# Fitting a nanobody to flagellar protein FliT

The binder covers a largely helical surface of FliT, a flagellar protein from Chromobacteriaceae, where leucines, valines and aromatic rings lie among charged and polar side chains. Nothing here has been measured: both the structures and the outcomes are computed predictions.

Target sequence: MTSQTARSALAELIEQLEPLTRELLEAANLRDRPRFSSLYGRSEAHVQQLLKTLEQEGRDQLSDEQREALHRVLIVREETQRQLANWAGQVKDELRTLSKSSKLNRQYKG

Starting nanobody (VHH): QVQLQESGGGLVQPGGSLRLSCAASGFTSDGFYMSWVRQAPGEGREWVSYINPFGDKTYYADSVKGRFTIARDNVKNTLYLLMDSLKSDDTAVYYCARSDPLLALLLLYGLPGVWGQGTQVTVSS

Co-folded model of the target and the binder:
């Protein structure tokens, strides 16, 4: 694979990743699990291909513009991760509450 | 207050196995990307593996695929890296991180995130 081919692949992957990343945050904010799961798979595939391409060609294949674009992507992904952590905490709290109620119900009925 | 502490490194012969542990404190690792990153002597940092925030998907660099396994124990709040069929090329300091794999890729050069202090793995006959 030549440097030209690698740079073309990087440009395409980065160009597609930025809008996917924004959609991921939107799905997380709305707690839209099916949409989030679909977008997440696509986003992770792009990230995996970026990792593979840069491992093979070297990290200095990224232009300053591409580095800035990926930095913007990272900022949105960090916010998405915060939303996912909040989402997971809410689910755990709900499950903990239901488990406590179920134990109390068994005690009274038993 | 948020901290990660790696352990389990050591000297091992080629073909051997090790289990690295990364104890998390000050936060619950469930719901975050958790990663392993390594740095060989005189080399830059190399991404090794990560586990997604849901815990249901794991990812590996081609250099370790099939030999290493990342796992998370939510009860112990601990991340693991199970390393089998070790080679001399695996010699490195291994770091655990609460870090997006994209962050680990791009910005190993002083990135924000939570990183441990590292544990040395040496594969030598």
């Amino acid at each position: 694979m030549t440097s030209q081919t690698a740079r073309s692949a990087l440009a395409e992957l980065i160009e597609q990743l930025e809008p996917l990343t924004r959609e991921l945050l939107e799905a997380a904010n709305l707690r839209d699990r099916p949409r989030f799961s679909s977008l997440y798979g696509r986003s992770e595939a792009h990230v995996q291909q970026l990792l593979k391409t840069l491992e093979q060609e070297g990290r200095d294949q990224l232009s300053d513009e591409q580095r800035e674009a990926l930095h913007r992507v990272l900022i949105v992904r960090e916010e998405t991760q915060r939303q996912l952590a909040n989402w997971a905490g809410q689910v755990k709290d709900e499950l903990r509450t239901l488990s406590k109620s179920s134990k109390l119900n068994r005690q009274y009925k038993g | 207050q948020v901290q990660l502490q790696e352990s389990g490194g050591g000297l091992v012969q080629p073909g051997g196995s090790l289990r690295l542990s990364c104890a998390a404190s000050g936060f619950t690792s469930d719901g975050f990307y958790m990663s392993w990153v390594r740095q060989a002597p005189g080399e830059g940092r190399e991404w090794v593996s990560y586990i997604n925030p849901f815990g249901d998907k794991t990812y590996y660099a081609d250099s370790v695929k099939g030999r290493f396994t990342i796992a998370r124990d939510n009860v112990k709040n601990t991340l693991y890296l199970l390393m089998d069929s070790l080679k001399s090329d695996d010699t490195a300091v291994y770091y655990c991180a609460r870090s997006d794999p994209l962050l680990a890729l791009l910005l190993l050069y002083g990135l924000p995130g939570v990183w441990g202090q590292g544990t040395q793995v040496t594969v030598s006959s």

Numbering is sequential along each chain, without an antibody scheme. Substitutions are always in the binder. Each variant is built on and compared with the reference, the best design so far.

## 1. L102F and L106F

Q: Is this binder improved by L102F with L106F?

A: It appears not; predicted binding worsens. In CDR3, L102 rests against target V73 and L74, and binder L106 against target L70. The variant has no reliable placement. The rings may be too bulky, but neither can be blamed alone.

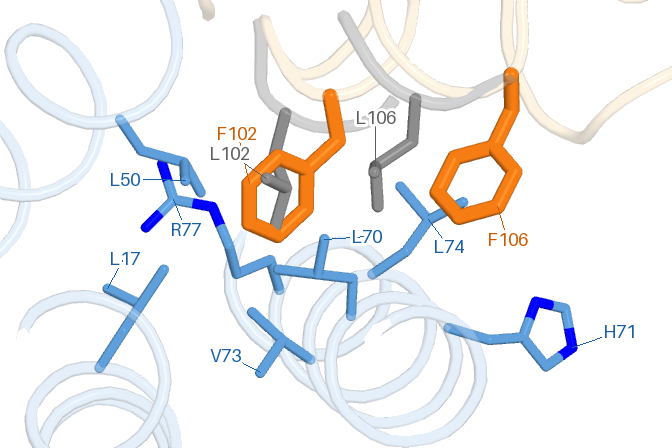
L102F and L106F near target L70, V73 and L74, with old side chains gray, new ones orange and target residues blue. Dashes in these pictures mark polar contacts in a single prediction; some don't hold up in repeat predictions, and the text doesn't count them.

## 2. L102I

Q: Does binding get worse or better with L102I?

A: Better, by prediction, and this becomes the reference. Isoleucine keeps the contacts with target V73 and L74 and adds V47, L70 and R77. Branching closer to the backbone probably suits this mostly hydrophobic patch without adding bulk.

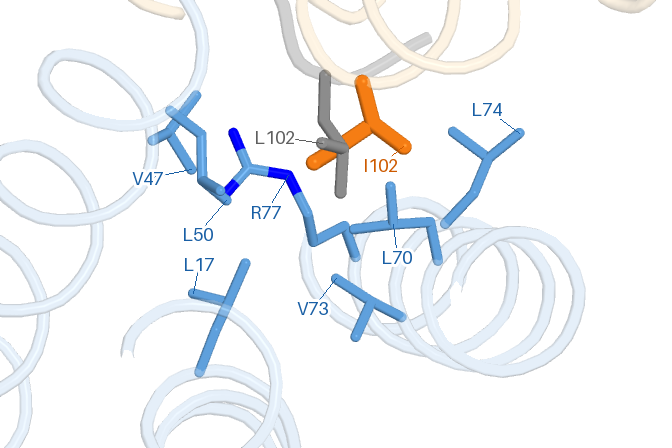
L102I among target V47, L70, V73, L74 and R77.

## 3. L111S

Q: Could L111S boost affinity for the target?

A: No, predicted binding stays about level, and the reference stands. Neither side chain at this CDR3 position touches FliT consistently, which may explain why its polarity matters little.

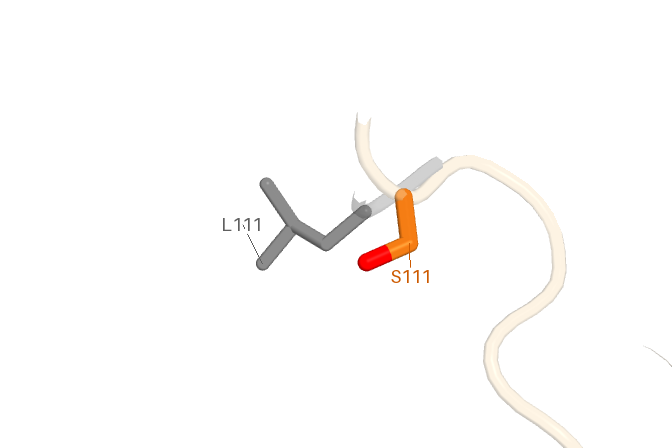
L111S, with no target residue close enough to draw.

## 4. F54M and Y59G

Q: Do F54M and Y59G compromise recognition of the target?

A: Yes, predicted recognition suffers badly. In CDR2, F54 lies against target F36, Y40 and L84, and binder Y59 against target E44 and Q48. Without these rings the complex cannot be modelled with confidence. Lost aromatic packing is a plausible cause, though the two effects cannot be separated.

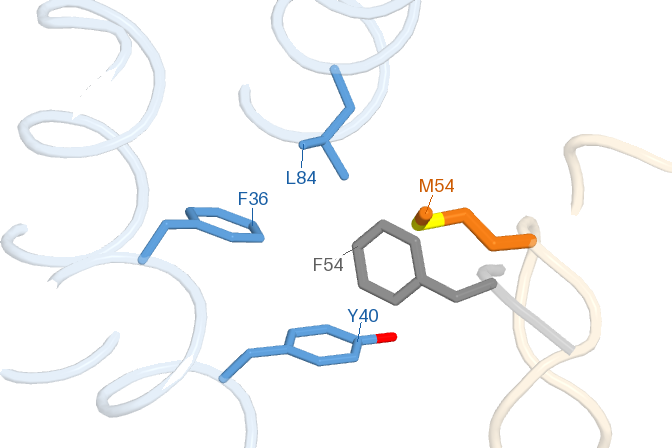
F54M beside target F36, Y40 and L84.

## 5. Y33D

Q: Is the Y33D variant a stronger or weaker binder than the reference?

A: Far weaker, as modelled. Y33 in CDR1 hydrogen-bonds to target Y40, E44 and R77 and leans on Q81. With aspartate, no dependable arrangement emerges. It is probably too short to replace those bonds, and target E44 may repel it.

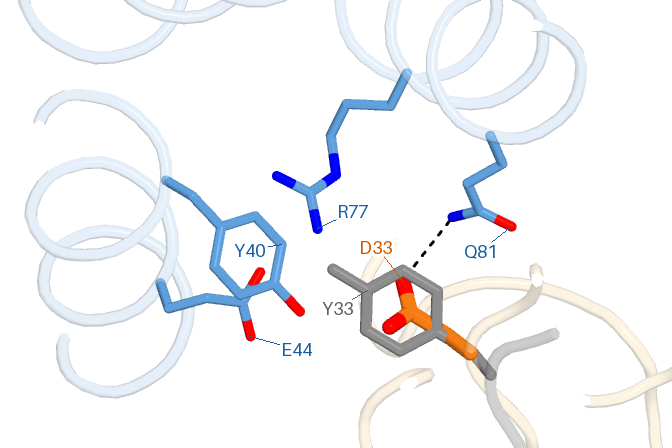
Y33D with target Y40, E44, R77 and Q81.

## 6. Y33K

Q: Is this binder improved by Y33K?

A: It appears not; predicted binding worsens sharply, and the placement is again uncertain. Lysine could in principle pair with target E44, but target R77 shares its charge. Since both charges fare poorly, the site seems to prefer tyrosine's neutral ring and hydroxyl.

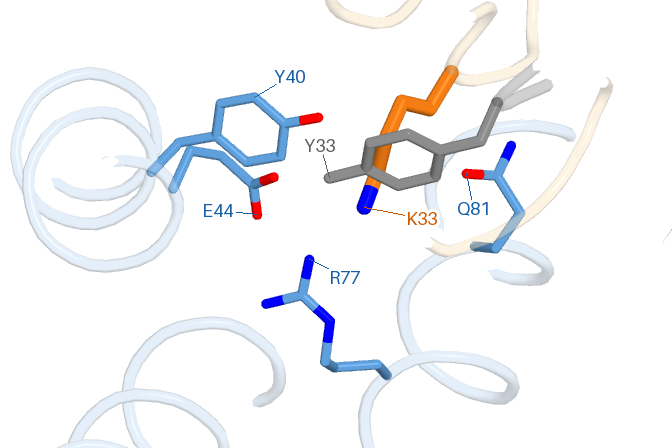
Y33K with target Y40, E44, R77 and Q81.

## 7. P101W

Q: Does binding get worse or better with P101W?

A: Much worse, by prediction. P101 in CDR3 sits against target V47, whereas the variant finds no convincing fit. Tryptophan may crowd the site, and losing proline's rigidity may alter the loop.

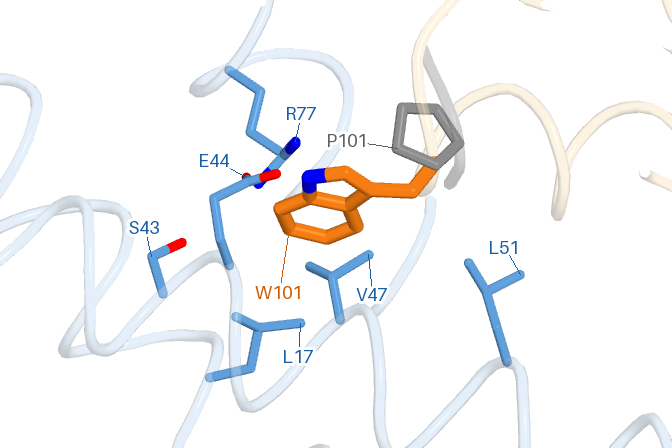
P101W laid onto the earlier design's pose, near target E44, V47, L51 and R77.

## 8. K57Y

Q: Could K57Y boost affinity for the target?

A: Yes, it is expected to, and it joins the reference. K57 in CDR2 has no lasting contact, but tyrosine lies across target Y40, G41 and E44. Glycine's lack of a side chain probably lets the ring approach closely. Nearby, binder N52 gains a hydrogen bond to target Y40.

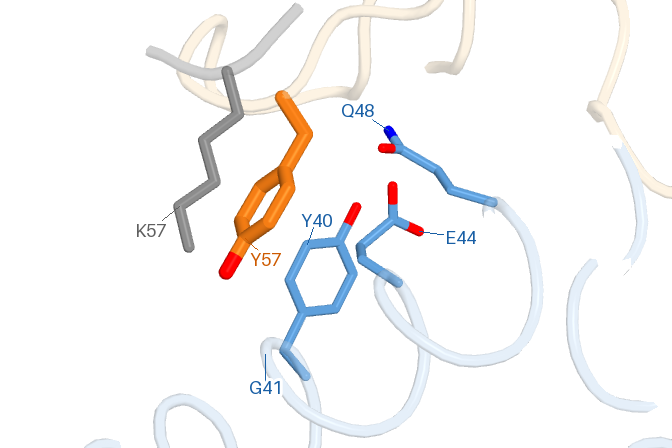
K57Y beside target Y40, G41, E44 and Q48.

## 9. G31I and F54Y

Q: Do G31I and F54Y compromise recognition of the target?

A: Yes, modelled recognition declines. In CDR1, G31 only grazes target Q81, while isoleucine settles against target A85. At binder position 54, however, packing against target F36, Y40 and L84 fades to a light touch. The added hydroxyl may suit that hydrophobic patch poorly, but neither substitution is tested alone.

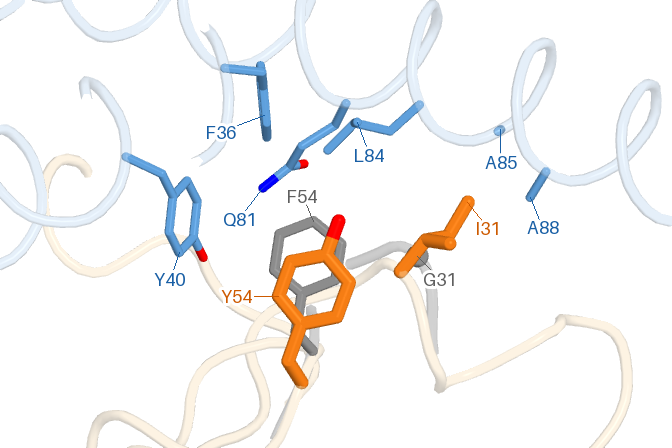
G31I and F54Y near target F36, Y40, Q81, L84 and A85.

## 10. I102W

Q: Is the I102W variant stronger or weaker than the reference?

A: Much weaker, as computed. Isoleucine contacts target L70, V73, L74 and R77. Tryptophan keeps only R77 of these, reaching target L17 and V47 instead, and the binder shifts. The large ring apparently cannot fit where isoleucine does.

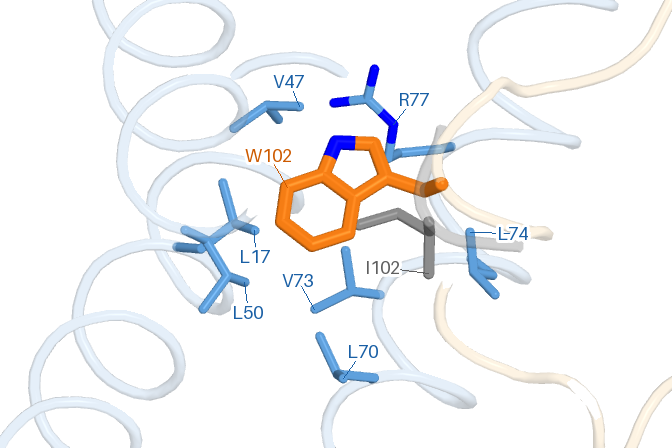
I102W among target L17, V47, L70, V73, L74 and R77.

## 11. N52M

Q: Is this binder improved by N52M?

A: It appears not; predicted binding falls steeply. N52 in CDR2 touches and hydrogen-bonds to target Y40. Methionine contacts target F36 and Y40 but loses that bond, and binder Y50 loses its own to target Q48. Extra hydrophobic contact seems a poor exchange for these polar links.

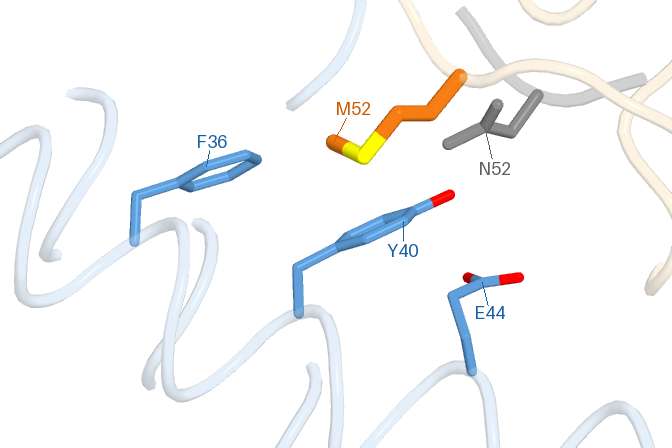
N52M beside target F36, Y40 and E44.

## 12. Y59Q

Q: Does binding get worse or better with Y59Q?

A: Worse, the prediction suggests. Tyrosine lies against target Q48 and L51 and hydrogen-bonds to target E55 and the K52 backbone. Glutamine retains only the Q48 contact. The binder shifts, and its Y57 leaves target Y40 and E44, so the ring at position 59 may help seat CDR2.

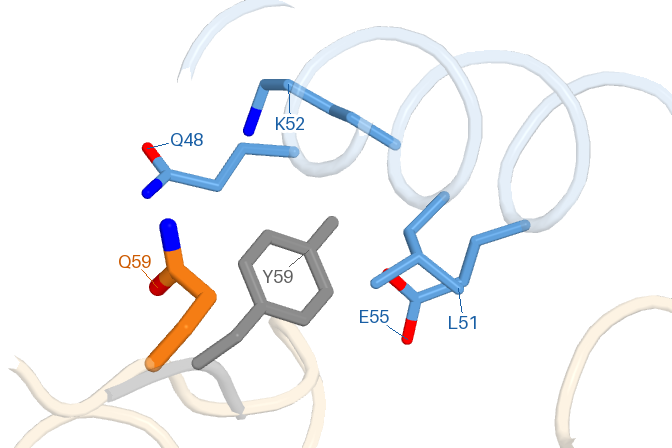
Y59Q with target Q48, L51, K52 and E55.

## 13. S29F and L107D

Q: Could S29F with L107D boost affinity for the target?

A: Yes, predicted binding rises, and both are carried forward. Position 29 in CDR1 has no consistent contact before or after, while position 107 in CDR3 touches target R59 either way. Aspartate may complement that arginine's charge, although no salt bridge appears. Binder T28 also gains contact with target A85, and binder F32 and Y33 with target Q81. Neither substitution can take sole credit.

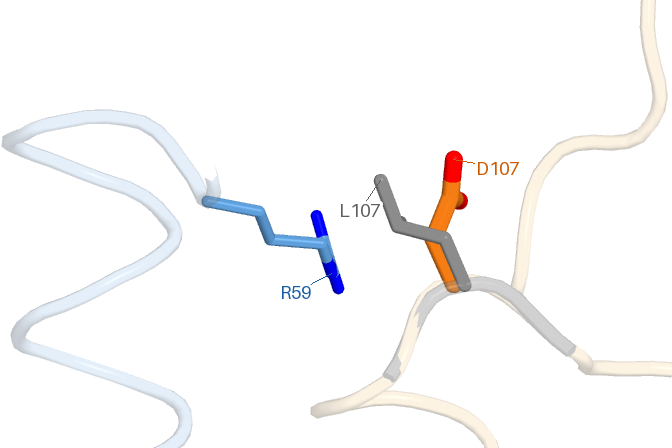
L107D beside target R59.

## 14. L105G

Q: Does L105G compromise recognition of the target?

A: No, predicted recognition is essentially unaffected, and the reference keeps leucine. L105 in CDR3 meets target L50, L51, L54 and L70, whereas glycine merely brushes the surface. The contacts do not explain why losing this packing costs so little.

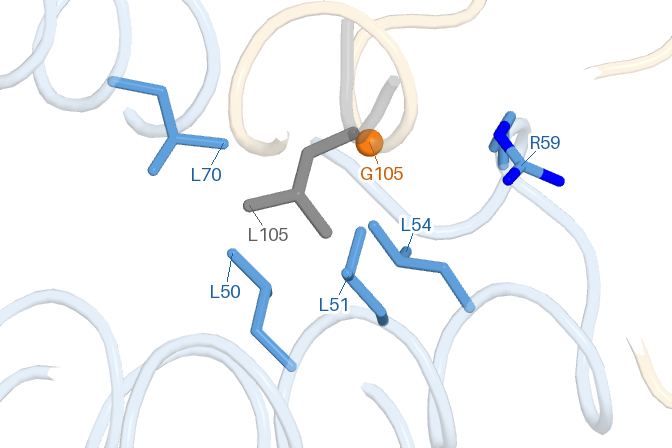
L105G near target L50, L51, L54, R59 and L70.

## 15. Y50I

Q: Is the Y50I variant stronger or weaker than the reference?

A: Far weaker, by prediction. Y50 in CDR2 hydrogen-bonds to target E44 and Q48 and rests against L51. Isoleucine has no hydroxyl and only skims the target, which probably contributes to the drop. The salt bridge from binder D30 to target K92 also disappears.

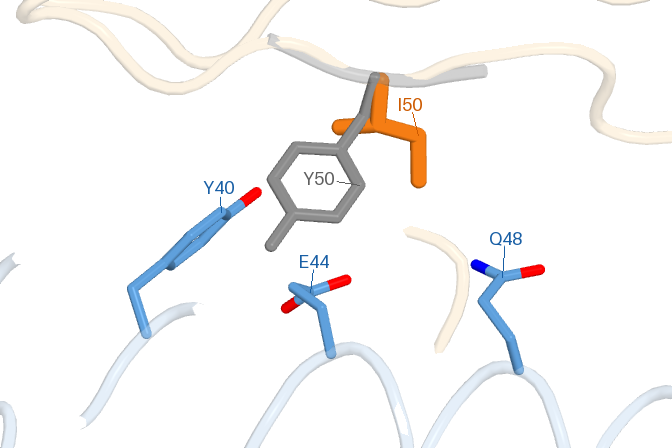
Y50I near target Y40, E44 and Q48, with the old binder laid onto the new pose.

## 16. Y50S

Q: Is this binder improved by Y50S?

A: It appears not; modelled binding worsens. Serine has a hydroxyl but keeps no stable contact, presumably being too short to reach target E44 and Q48. The setback is milder than with isoleucine, perhaps because a small polar residue disturbs its neighbours less.

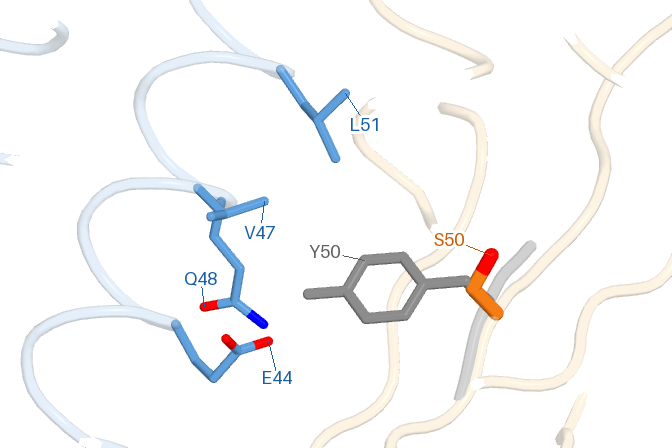
Y50S with target E44, V47, Q48 and L51.

## 17. L103F

Q: Does binding get worse or better with L103F?

A: Better, as predicted, and the substitution is kept. Both side chains at this CDR3 position lie against target L74. Binder F32 gains contact with target R82 and the binder's L105 backbone bonds to target R59, while some other contacts lapse. The ring may cover target L74 more fully, but the contacts leave the cause unclear.

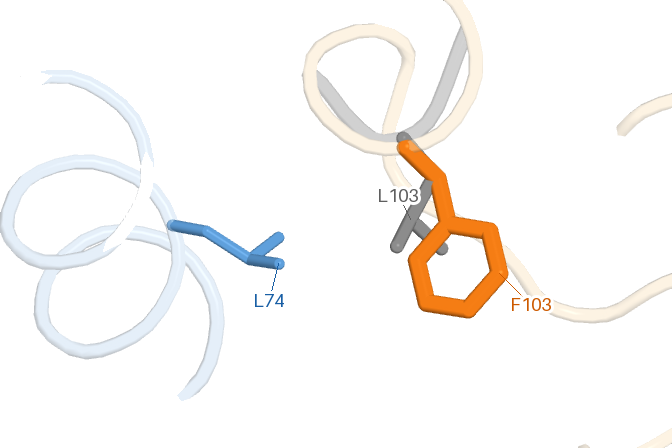
L103F beside target L74.

## What FliT wants from a binder

The best design carries S29F, K57Y, L102I, L103F and L107D, and is predicted to bind far better than the start.

Final sequence: QVQLQESGGGLVQPGGSLRLSCAASGFTFDGFYMSWVRQAPGEGREWVSYINPFGDYTYYADSVKGRFTIARDNVKNTLYLLMDSLKSDDTAVYYCARSDPIFALLDLYGLPGVWGQGTQVTVSS

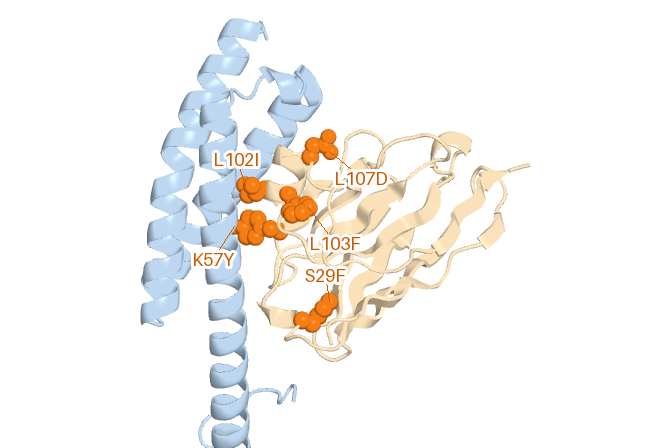
The final complex, with the target pale blue, the binder pale orange and side chains that differ from the start as orange spheres.

Around target Y40, E44, Q48 and R77, the predictions favor neutral hydrogen-bonding side chains with the right reach: tyrosine at binder positions 33 and 50, and asparagine at 52. They also favor tyrosines at binder positions 57 and 59. Phenylalanine at binder position 54 seems to suit target F36, Y40 and L84, though that evidence comes only from paired substitutions.

On the hydrophobic surface around target V47, L70, V73 and L74, the preferred size depends on position. The predictions favor a binder with proline at 101, isoleucine at 102 and phenylalanine at 103. Binder F29 and D107 are supported only as a pair, while positions 105 and 111 tolerate the smaller residues tried.

The predictions argue against a charge at binder position 33, tryptophan at 101 or 102, methionine at 52, and shorter replacements for the tyrosines at 50 and 59.